The binder covers a mostly nonpolar patch on Epididymal secretory protein E1 from Lophotrochozoa, where two stretches of strand and loop present valines, prolines, isoleucines and aromatic rings. Every structure and effect described here is computed, not measured.

Target: MCRPFVFLVCCLATSSLAMNVKFKDCGSAVGKISTVDVEPCKKEPCTLVRGTNATVTVAFKANEAATKLTASVHGIVAGVPVPFQVPVSNGCAPSGVACPTKTGQDYNYSTYVPVLKIYPKISVVVKWELKDQNGKDMFCFVIPAVIS

Starting binder: DGNVTEDDVDIVEDHIDEIEKILKGSKLDKLLKKARKRAKKMRKILRKYGKGTKKEDERLKVLMFAVIPIYMRLEQGKATLEEVKKNLERALKN

The two are predicted to dock like this:
């Protein structure tokens, strides 16, 4: 009748390290970023391991009542912006943000980025925009990363 | 070591082939031909010299990074011709 205790231990996720990373704001027009966390990340620049997912969490303050938020992410490679695929591009409820936002309220945005096995090993600058219904950036940040 | 290989060139050419299949008859044939020419040039460099310079490697890696998500978005029915044109032009700029 009772489930084996070993079953519960096997269901525990392996620990991974999230890191509060240094970021550069690239034009957060209608919000203000407090922190950017990347998981896994053990040292900067974060290593994005091919065949895995990276999780990004952004703490920010909204400066408007945004009804829609859409992620637009680029990897800048040798100065050329190339779109990254973000499977969950809806930055509202699916990403932890209750829309419409309230001016002055703090939010935690979180989603994942698949790092495809077929990507080349290269240094990239990740540019992450979360755009409102009018195309304005609730936030924009850039962080360096290494695809490995 | 992170150097471009012929396998990387194969990946680029395979994605260009799939993009061409999806976009058959589009006005992007010239851009796709330019992308393929860059891949073929890199293959020649690799066969003649064994490796590219840093700049030559970066040119192929940029193209590789561009064609993969273009293909994925086209396959999902989520890309427009203008999006594809813009991203290819950016990737092929020098």
């Amino acid at each position: 009748m009772c489930r084996p205790f070993v079953f519960l231990v096997c269901c525990l996720a392996t620990s991974s390290l999230a890191m509060n990373v240094k970021f550069k704001d690239c034009g957060s027009a209608v919000g203000k970023i407090s922190t950017v966390d990347v998981e896994p990340c053990k040292k900067e620049p974060c290593t994005l391991v091919r065949g895995t997912n990276a999780t990004v969490t952004v703490a920010f303050k909204a400066n408007e009542a945004a009804t829609k938020l859409t992620a637009s992410v680029h990897g800048i490679v040798a100065g050329v912006p190339v779109p990254f695929q973000v499977p969950v591009s809806n930055g509202c409820a699916p990403s932890g943000v209750a829309c419409p936002t309230k001016t002055g309220q703090d939010y935690n945005y979180s989603t994942y980025v698949p790092v495809l096995k077929i990507y080349p090993k290269i240094s990239v600058v990740v540019k992450w925009e979360l755009k409102d219904q009018n195309g304005k950036d609730m936030f924009c940040f850039v962080i360096p990363a290494v695809i490995s | 070591d992170g150097n471009v290989t012929e396998d990387d060139v194969d990946i680029v050419e395979d994605h260009i082939d799939e993009i061409e299949k999806i976009l058959k008859g589009s006005k992007l044939d010239k851009l796709l031909k330019k992308a393929r020419k860059r891949a073929k040039k890199m293959r020649k460099i690799l066969r003649k010299y064994g490796k590219g310079t840093k700049k030559e490697d970066e040119r192929l890696k940029v193209l590789m990074f561009a064609v993969i998500p273009i293909y994925m978005r086209l396959e999902q029915g989520k890309a427009t011709l203008e999006e594809v044109k813009k991203n290819l032009e950016r990737a092929l700029k020098n």

The patch spans roughly target Val77 to Gln85 and Leu116 to Ser123. The binder lays helix 3 across it, with helix 4 beside target Pro81 and Pro83. Each mutant changes the binder and is compared with the template, the best design so far.

## Mutant 1: K61V and I68G

When you put K61V and I68G into the binder, predicted affinity falls sharply. In helix 3, Lys61 lies against target Pro120 and Ile122 and hydrogen-bonds to the Lys121 backbone, while Ile68 covers target Ile118 and Tyr119. The mutant has no reliable placement. Valine cannot make that bond and glycine has no side chain, so either could be responsible.

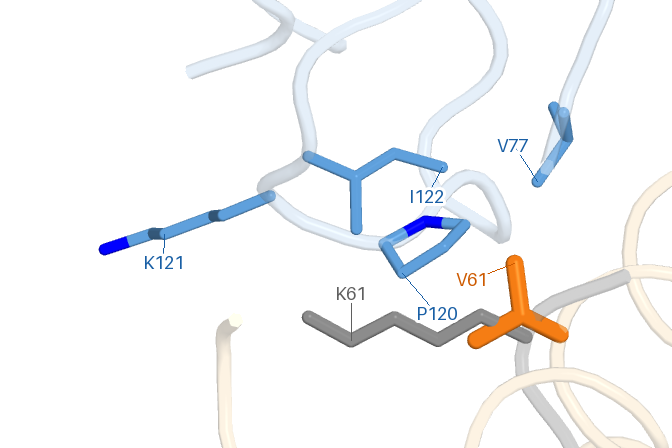
K61V beside target Pro120, Lys121 and Ile122, with the old side chain gray, the new one orange and target residues blue. The close-ups each come from a single predicted structure, whose polar contacts are dashed; the text counts only contacts that most of the models share.

## Mutant 2: E58D and M64Q

The predicted effect of E58D with M64Q, both in helix 3, is strongly favorable. Asp58 keeps the contact with target Ala78. Gln64 touches target Pro120 as methionine does, and its amide adds a hydrogen bond to the Ile118 backbone. Binder Asp1 also gains contact with target Ile122 and hydrogen bonds to Ser123. The new bonds plausibly help, though neither change is tested alone. This becomes the template.

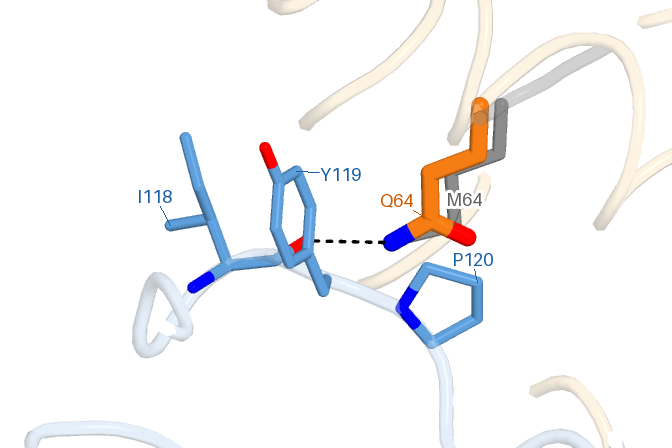
M64Q with target Ile118, Tyr119 and Pro120.

## Mutant 3: F65Y and M72F

Think of F65Y with M72F as neutral for predicted binding. Phe65, central in helix 3, sits among target Gly75, Val77, Val82, Phe84, Tyr119 and Ile147. Tyrosine keeps part of this cluster, reaches Pro120 and Ile122, and hydrogen-bonds to the Pro120 backbone. Position 72 trades target Leu116 for Gln85. Gains and losses may cancel, and the template stays.

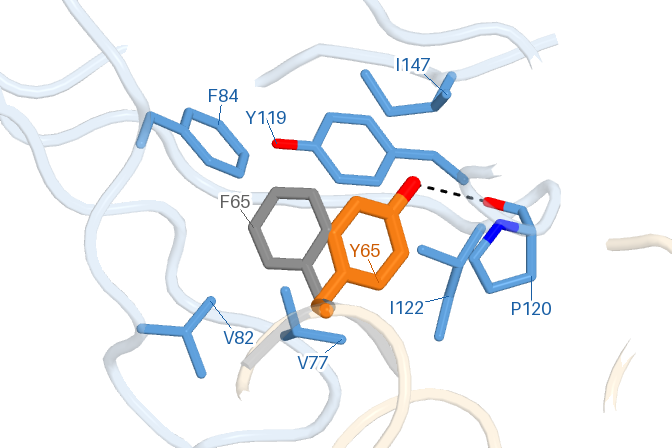
F65Y among target Val77, Val82, Phe84 and Tyr119.

## Mutant 4: F65N and A66S

In silico, affinity with F65N and A66S declines steeply relative to the template, and no dependable bound arrangement emerges. Ala66 only grazes target Val82, whereas Phe65 fills the nonpolar cluster. Replacing that ring with a small polar amide is the likelier cause.

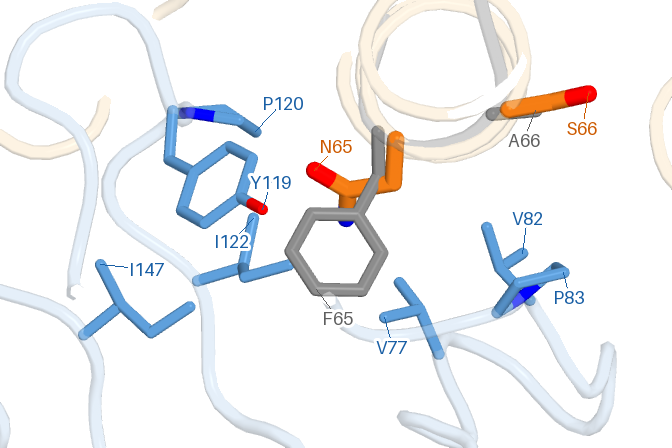
F65N and A66S, laid onto the template's pose, near target Val77, Val82 and Tyr119.

## Mutant 5: A66V and P69A

There is reason to expect that A66V with P69A makes binding neither stronger nor weaker. Val66 firms up the contact with target Val82, while Ala69, like the helix 3 proline it replaces, only brushes target Pro83. The extra nonpolar contact brings no evident benefit, and neither change is kept.

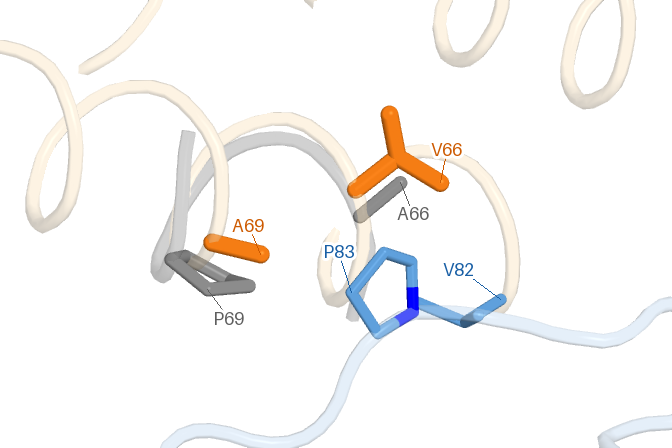
P69A and A66V beside target Val82 and Pro83.

## Mutant 6: P69N

With P69N, the modelled binder appears to hold the target more tightly. Asn69 rests against target Pro83 and hydrogen-bonds to the Gln85 backbone and to Tyr119. Binder Arg73 gains a bond to target Gln85 and binder Arg90 one to the Pro81 backbone, while Phe65 loses target Ile147. Since alanine here brings no gain alongside A66V, the amide probably matters more than the removal of proline. This becomes the template.

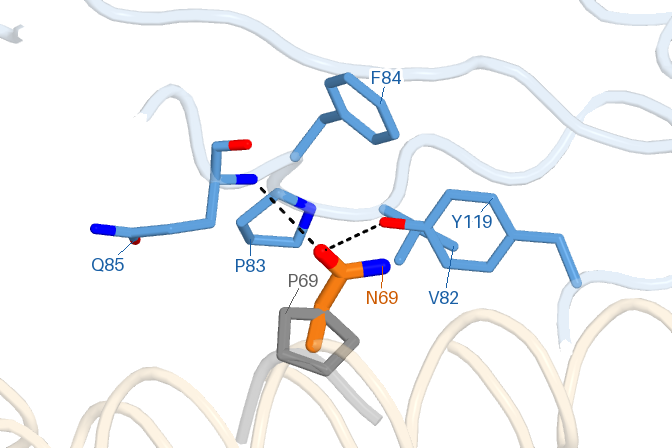
P69N with target Pro83, Gln85 and Tyr119.

## Mutant 7: G2Y and A91L

When you put G2Y and A91L into the binder, predicted affinity holds. Tyr2, in the N-terminal loop, leans on target Lys121, which glycine only skims, but neighboring Asp1 lets go of target Ile122 and Ser123. Leu91 in helix 4 stays at the fringe of target Val80. The added bulk seems only to exchange contacts, and the template stands.

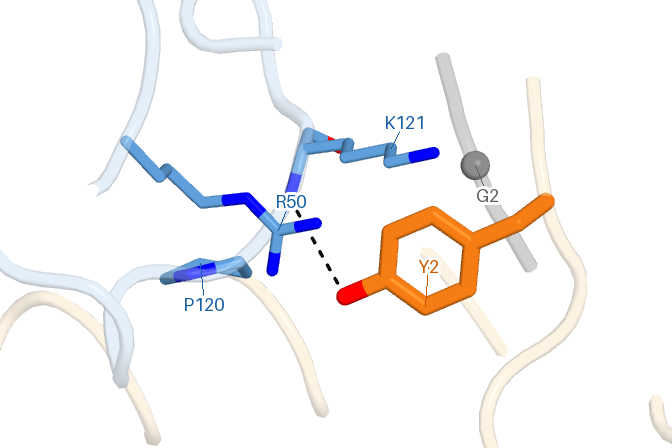
G2Y near target Arg50, Pro120 and Lys121.

## Mutant 8: Q64E and I68Q

The computed effect of Q64E with I68Q is strongly unfavorable. Glu64 still touches target Pro120 but loses the bond to the Ile118 backbone, which Gln68 now makes while lying against Ile118 and Tyr119. Binder Lys61 loses target Pro120 and its Lys121 bond. Glutamate's lack of a side-chain donor and a polar group on nonpolar surface could both contribute.

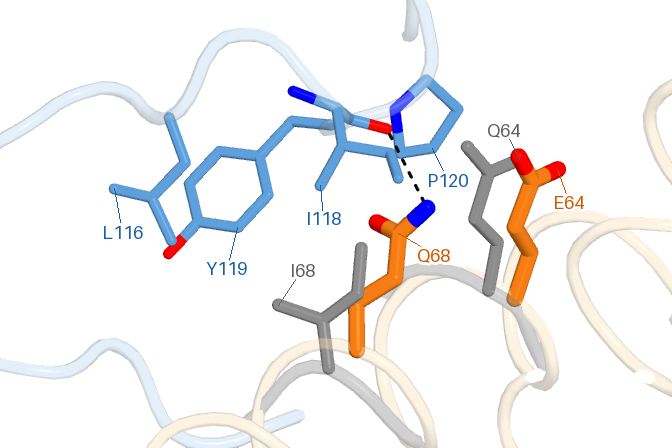
I68Q and Q64E with target Ile118, Tyr119 and Pro120.

## Mutant 9: F65L and I68V

Think of F65L with I68V as an even trade in predicted binding. Leu65 keeps target Val82, Phe84 and Tyr119, gives up Gly75 and Val77, and adds Pro120. Val68 still covers target Ile118 and Tyr119. Both positions apparently tolerate a somewhat smaller nonpolar side chain. The template is unchanged.

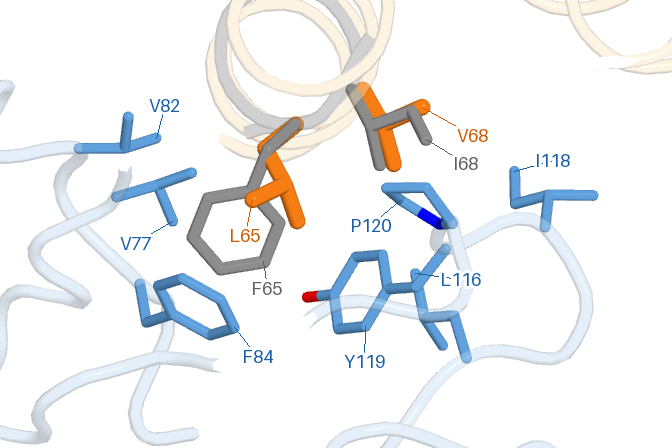
F65L and I68V against target Val82, Phe84, Ile118 and Tyr119.

## Mutant 10: A66L and I68A

In silico, affinity with A66L and I68A drops far below the template's. Leu66 still meets target Val82, and Ala68 still meets Ile118 and Tyr119, but binder Asp1 loses target Ile122 and Ser123. Alanine may cover too little surface, or leucine may crowd its site; the contacts do not settle which.

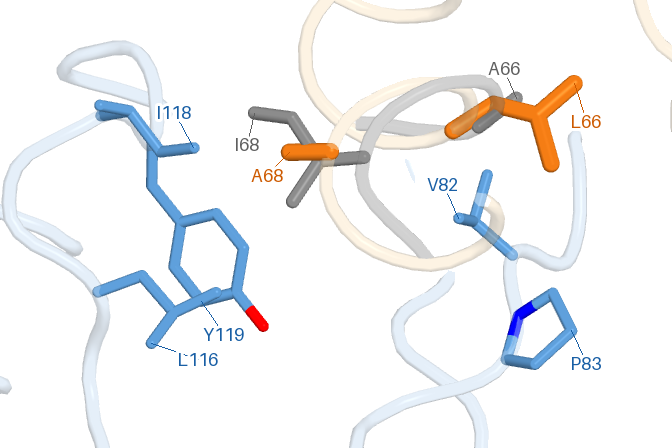
I68A and A66L near target Val82, Ile118 and Tyr119.

## Mutant 11: I11V and A66S

There is reason to expect that I11V with A66S leaves binding much as it is. Val11 in helix 1 retains target Ile118, while Ser66 eases away from target Val82. Neither is kept, but tolerance of serine here points to F65N as the main trouble in mutant 4.

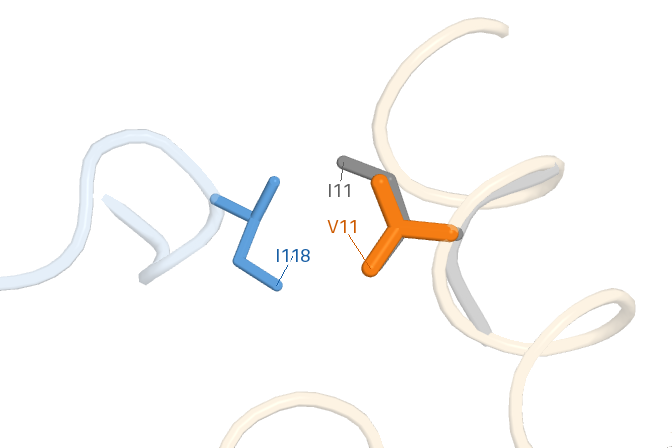
I11V beside target Ile118.

## Mutant 12: R90L

With R90L, the modelled binder appears to bind just as tightly. Arg90 in helix 4 lies along target Val80 and Pro81 and hydrogen-bonds to the Pro81 backbone. Leucine loses the bond and scarcely reaches either residue, suggesting that these edge contacts contribute little. The template keeps arginine.

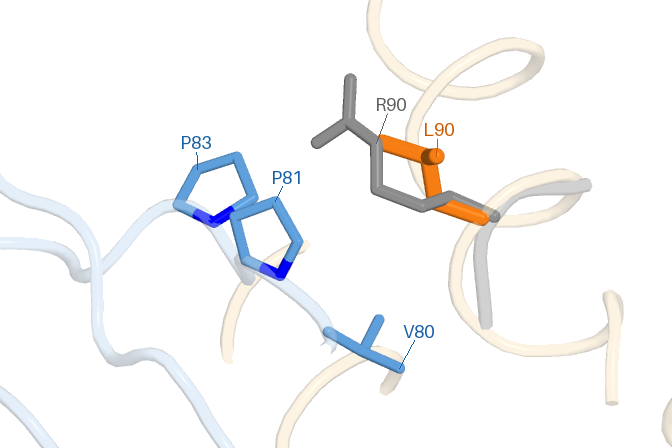
R90L near target Val80, Pro81 and Pro83.

## Mutant 13: N69D and K78R

When you put N69D and K78R into the binder, predicted affinity stays level. Asp69 keeps target Pro83 but loses the bonds to Gln85 and Tyr119. Arg78, in a binder loop, bonds to target Gln85, which lysine hardly reaches, as binder Arg73 releases it. Binder Gly2 gains a backbone bond with target Lys121. Either the new bonds compensate or those of Asn69 are dispensable. The template remains.

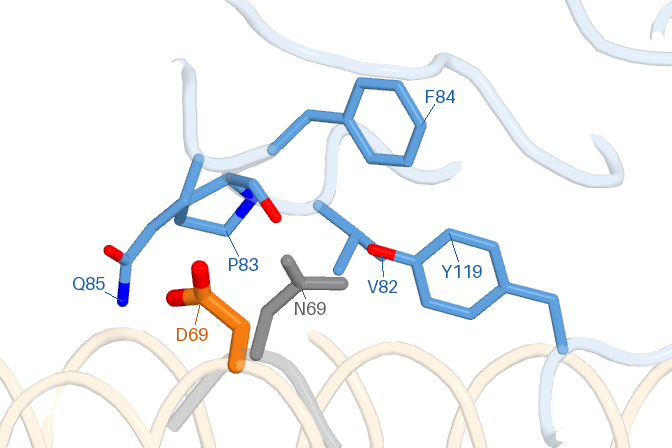
N69D with target Pro83, Gln85 and Tyr119.

## Mutant 14: K61R and R90H

The predicted effect of K61R with R90H is neutral. Arg61 preserves contact with target Pro120 and Ile122 but not the Lys121 bond, and binder Gln64 loses its bond to target Ile118. His90 just skims target Val80. A long side chain at 61 may matter more than its bond. Neither change carries forward.

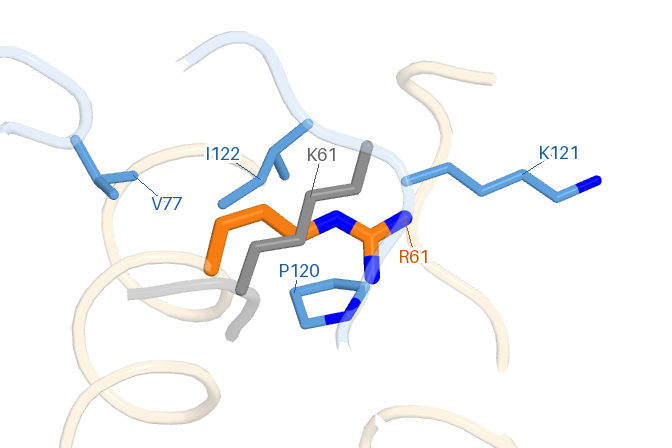
K61R with target Pro120, Lys121 and Ile122.

## Mutant 15: D1A and F65H

Think of D1A with F65H as a large downgrade to predicted binding. Ala1 makes no lasting contact, forfeiting target Ile122 and Ser123. His65 retains target Val82, Phe84 and Tyr119 but loses Gly75 and Val77. Mutant 7 tolerates losing the Asp1 contacts and mutant 9 those with Gly75 and Val77, so histidine's polarity is the stronger suspect, though it is not isolated.

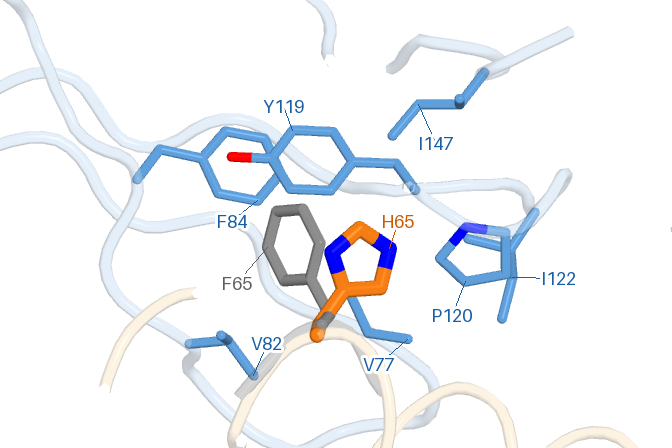
F65H among target Val77, Val82, Phe84 and Tyr119.

## Mutant 16: V62I and F65L

In silico, affinity with V62I and F65L improves over the template. Ile62 in helix 3 keeps valine's partners, target Val77 and Val80, while Leu65 again trades Gly75 and Val77 for Pro120. Binder Asp58 loses target Ala78, Asn69 its Tyr119 bond, and Arg73 its Gln85 bond. The contacts do not explain the gain, though the larger isoleucine may complement the smaller leucine. Both changes are kept.

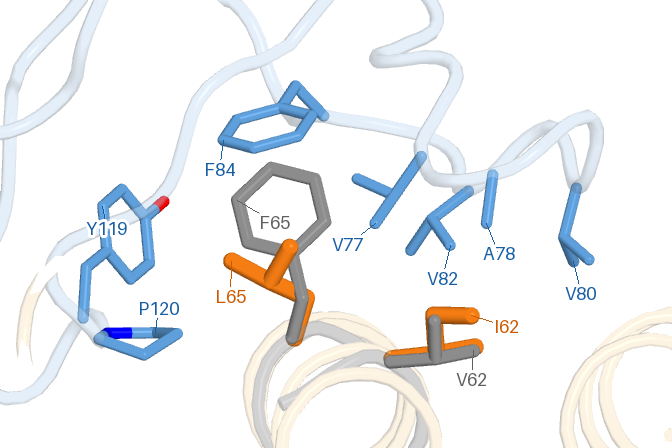
F65L and V62I with target Val77, Val80, Val82 and Phe84.

## What the target wants

Mutant 16 is the best design overall. It carries E58D, V62I, M64Q, F65L and P69N, has a confidently modelled interface, and is predicted to bind far better than the start.

Final binder: DGNVTEDDVDIVEDHIDEIEKILKGSKLDKLLKKARKRAKKMRKILRKYGKGTKKEDDRLKILQLAVINIYMRLEQGKATLEEVKKNLERALKN

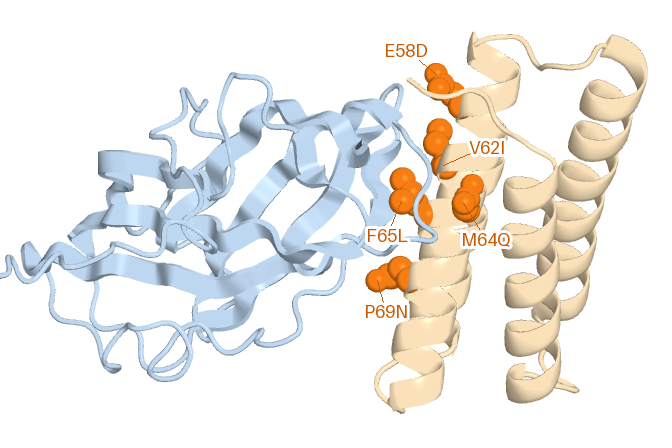
The final complex, with the target pale blue, the binder pale orange and side chains that differ from the start as orange spheres.

The predictions favor a nonpolar core on binder helix 3: isoleucine at 62 against target Val77 and Val80, paired with leucine at 65 against Val82, Phe84 and Tyr119, and isoleucine or valine at 68 over Ile118 and Tyr119. Phenylalanine or tyrosine also serves at 65.

Around this core, they favor side chains that can reach the target's backbone: glutamine at 64 for Ile118, asparagine at 69 beside Pro83 and Gln85, and lysine at 61 along Pro120 to Ile122, where arginine is tolerated too. Binder Asp1 adds bonds to target Ser123, while positions 2, 90 and 91 appear permissive.

The changes to avoid are asparagine or histidine at 65 and glycine, alanine or glutamine at 68. Each comes with a second change, but every large predicted loss includes one of them.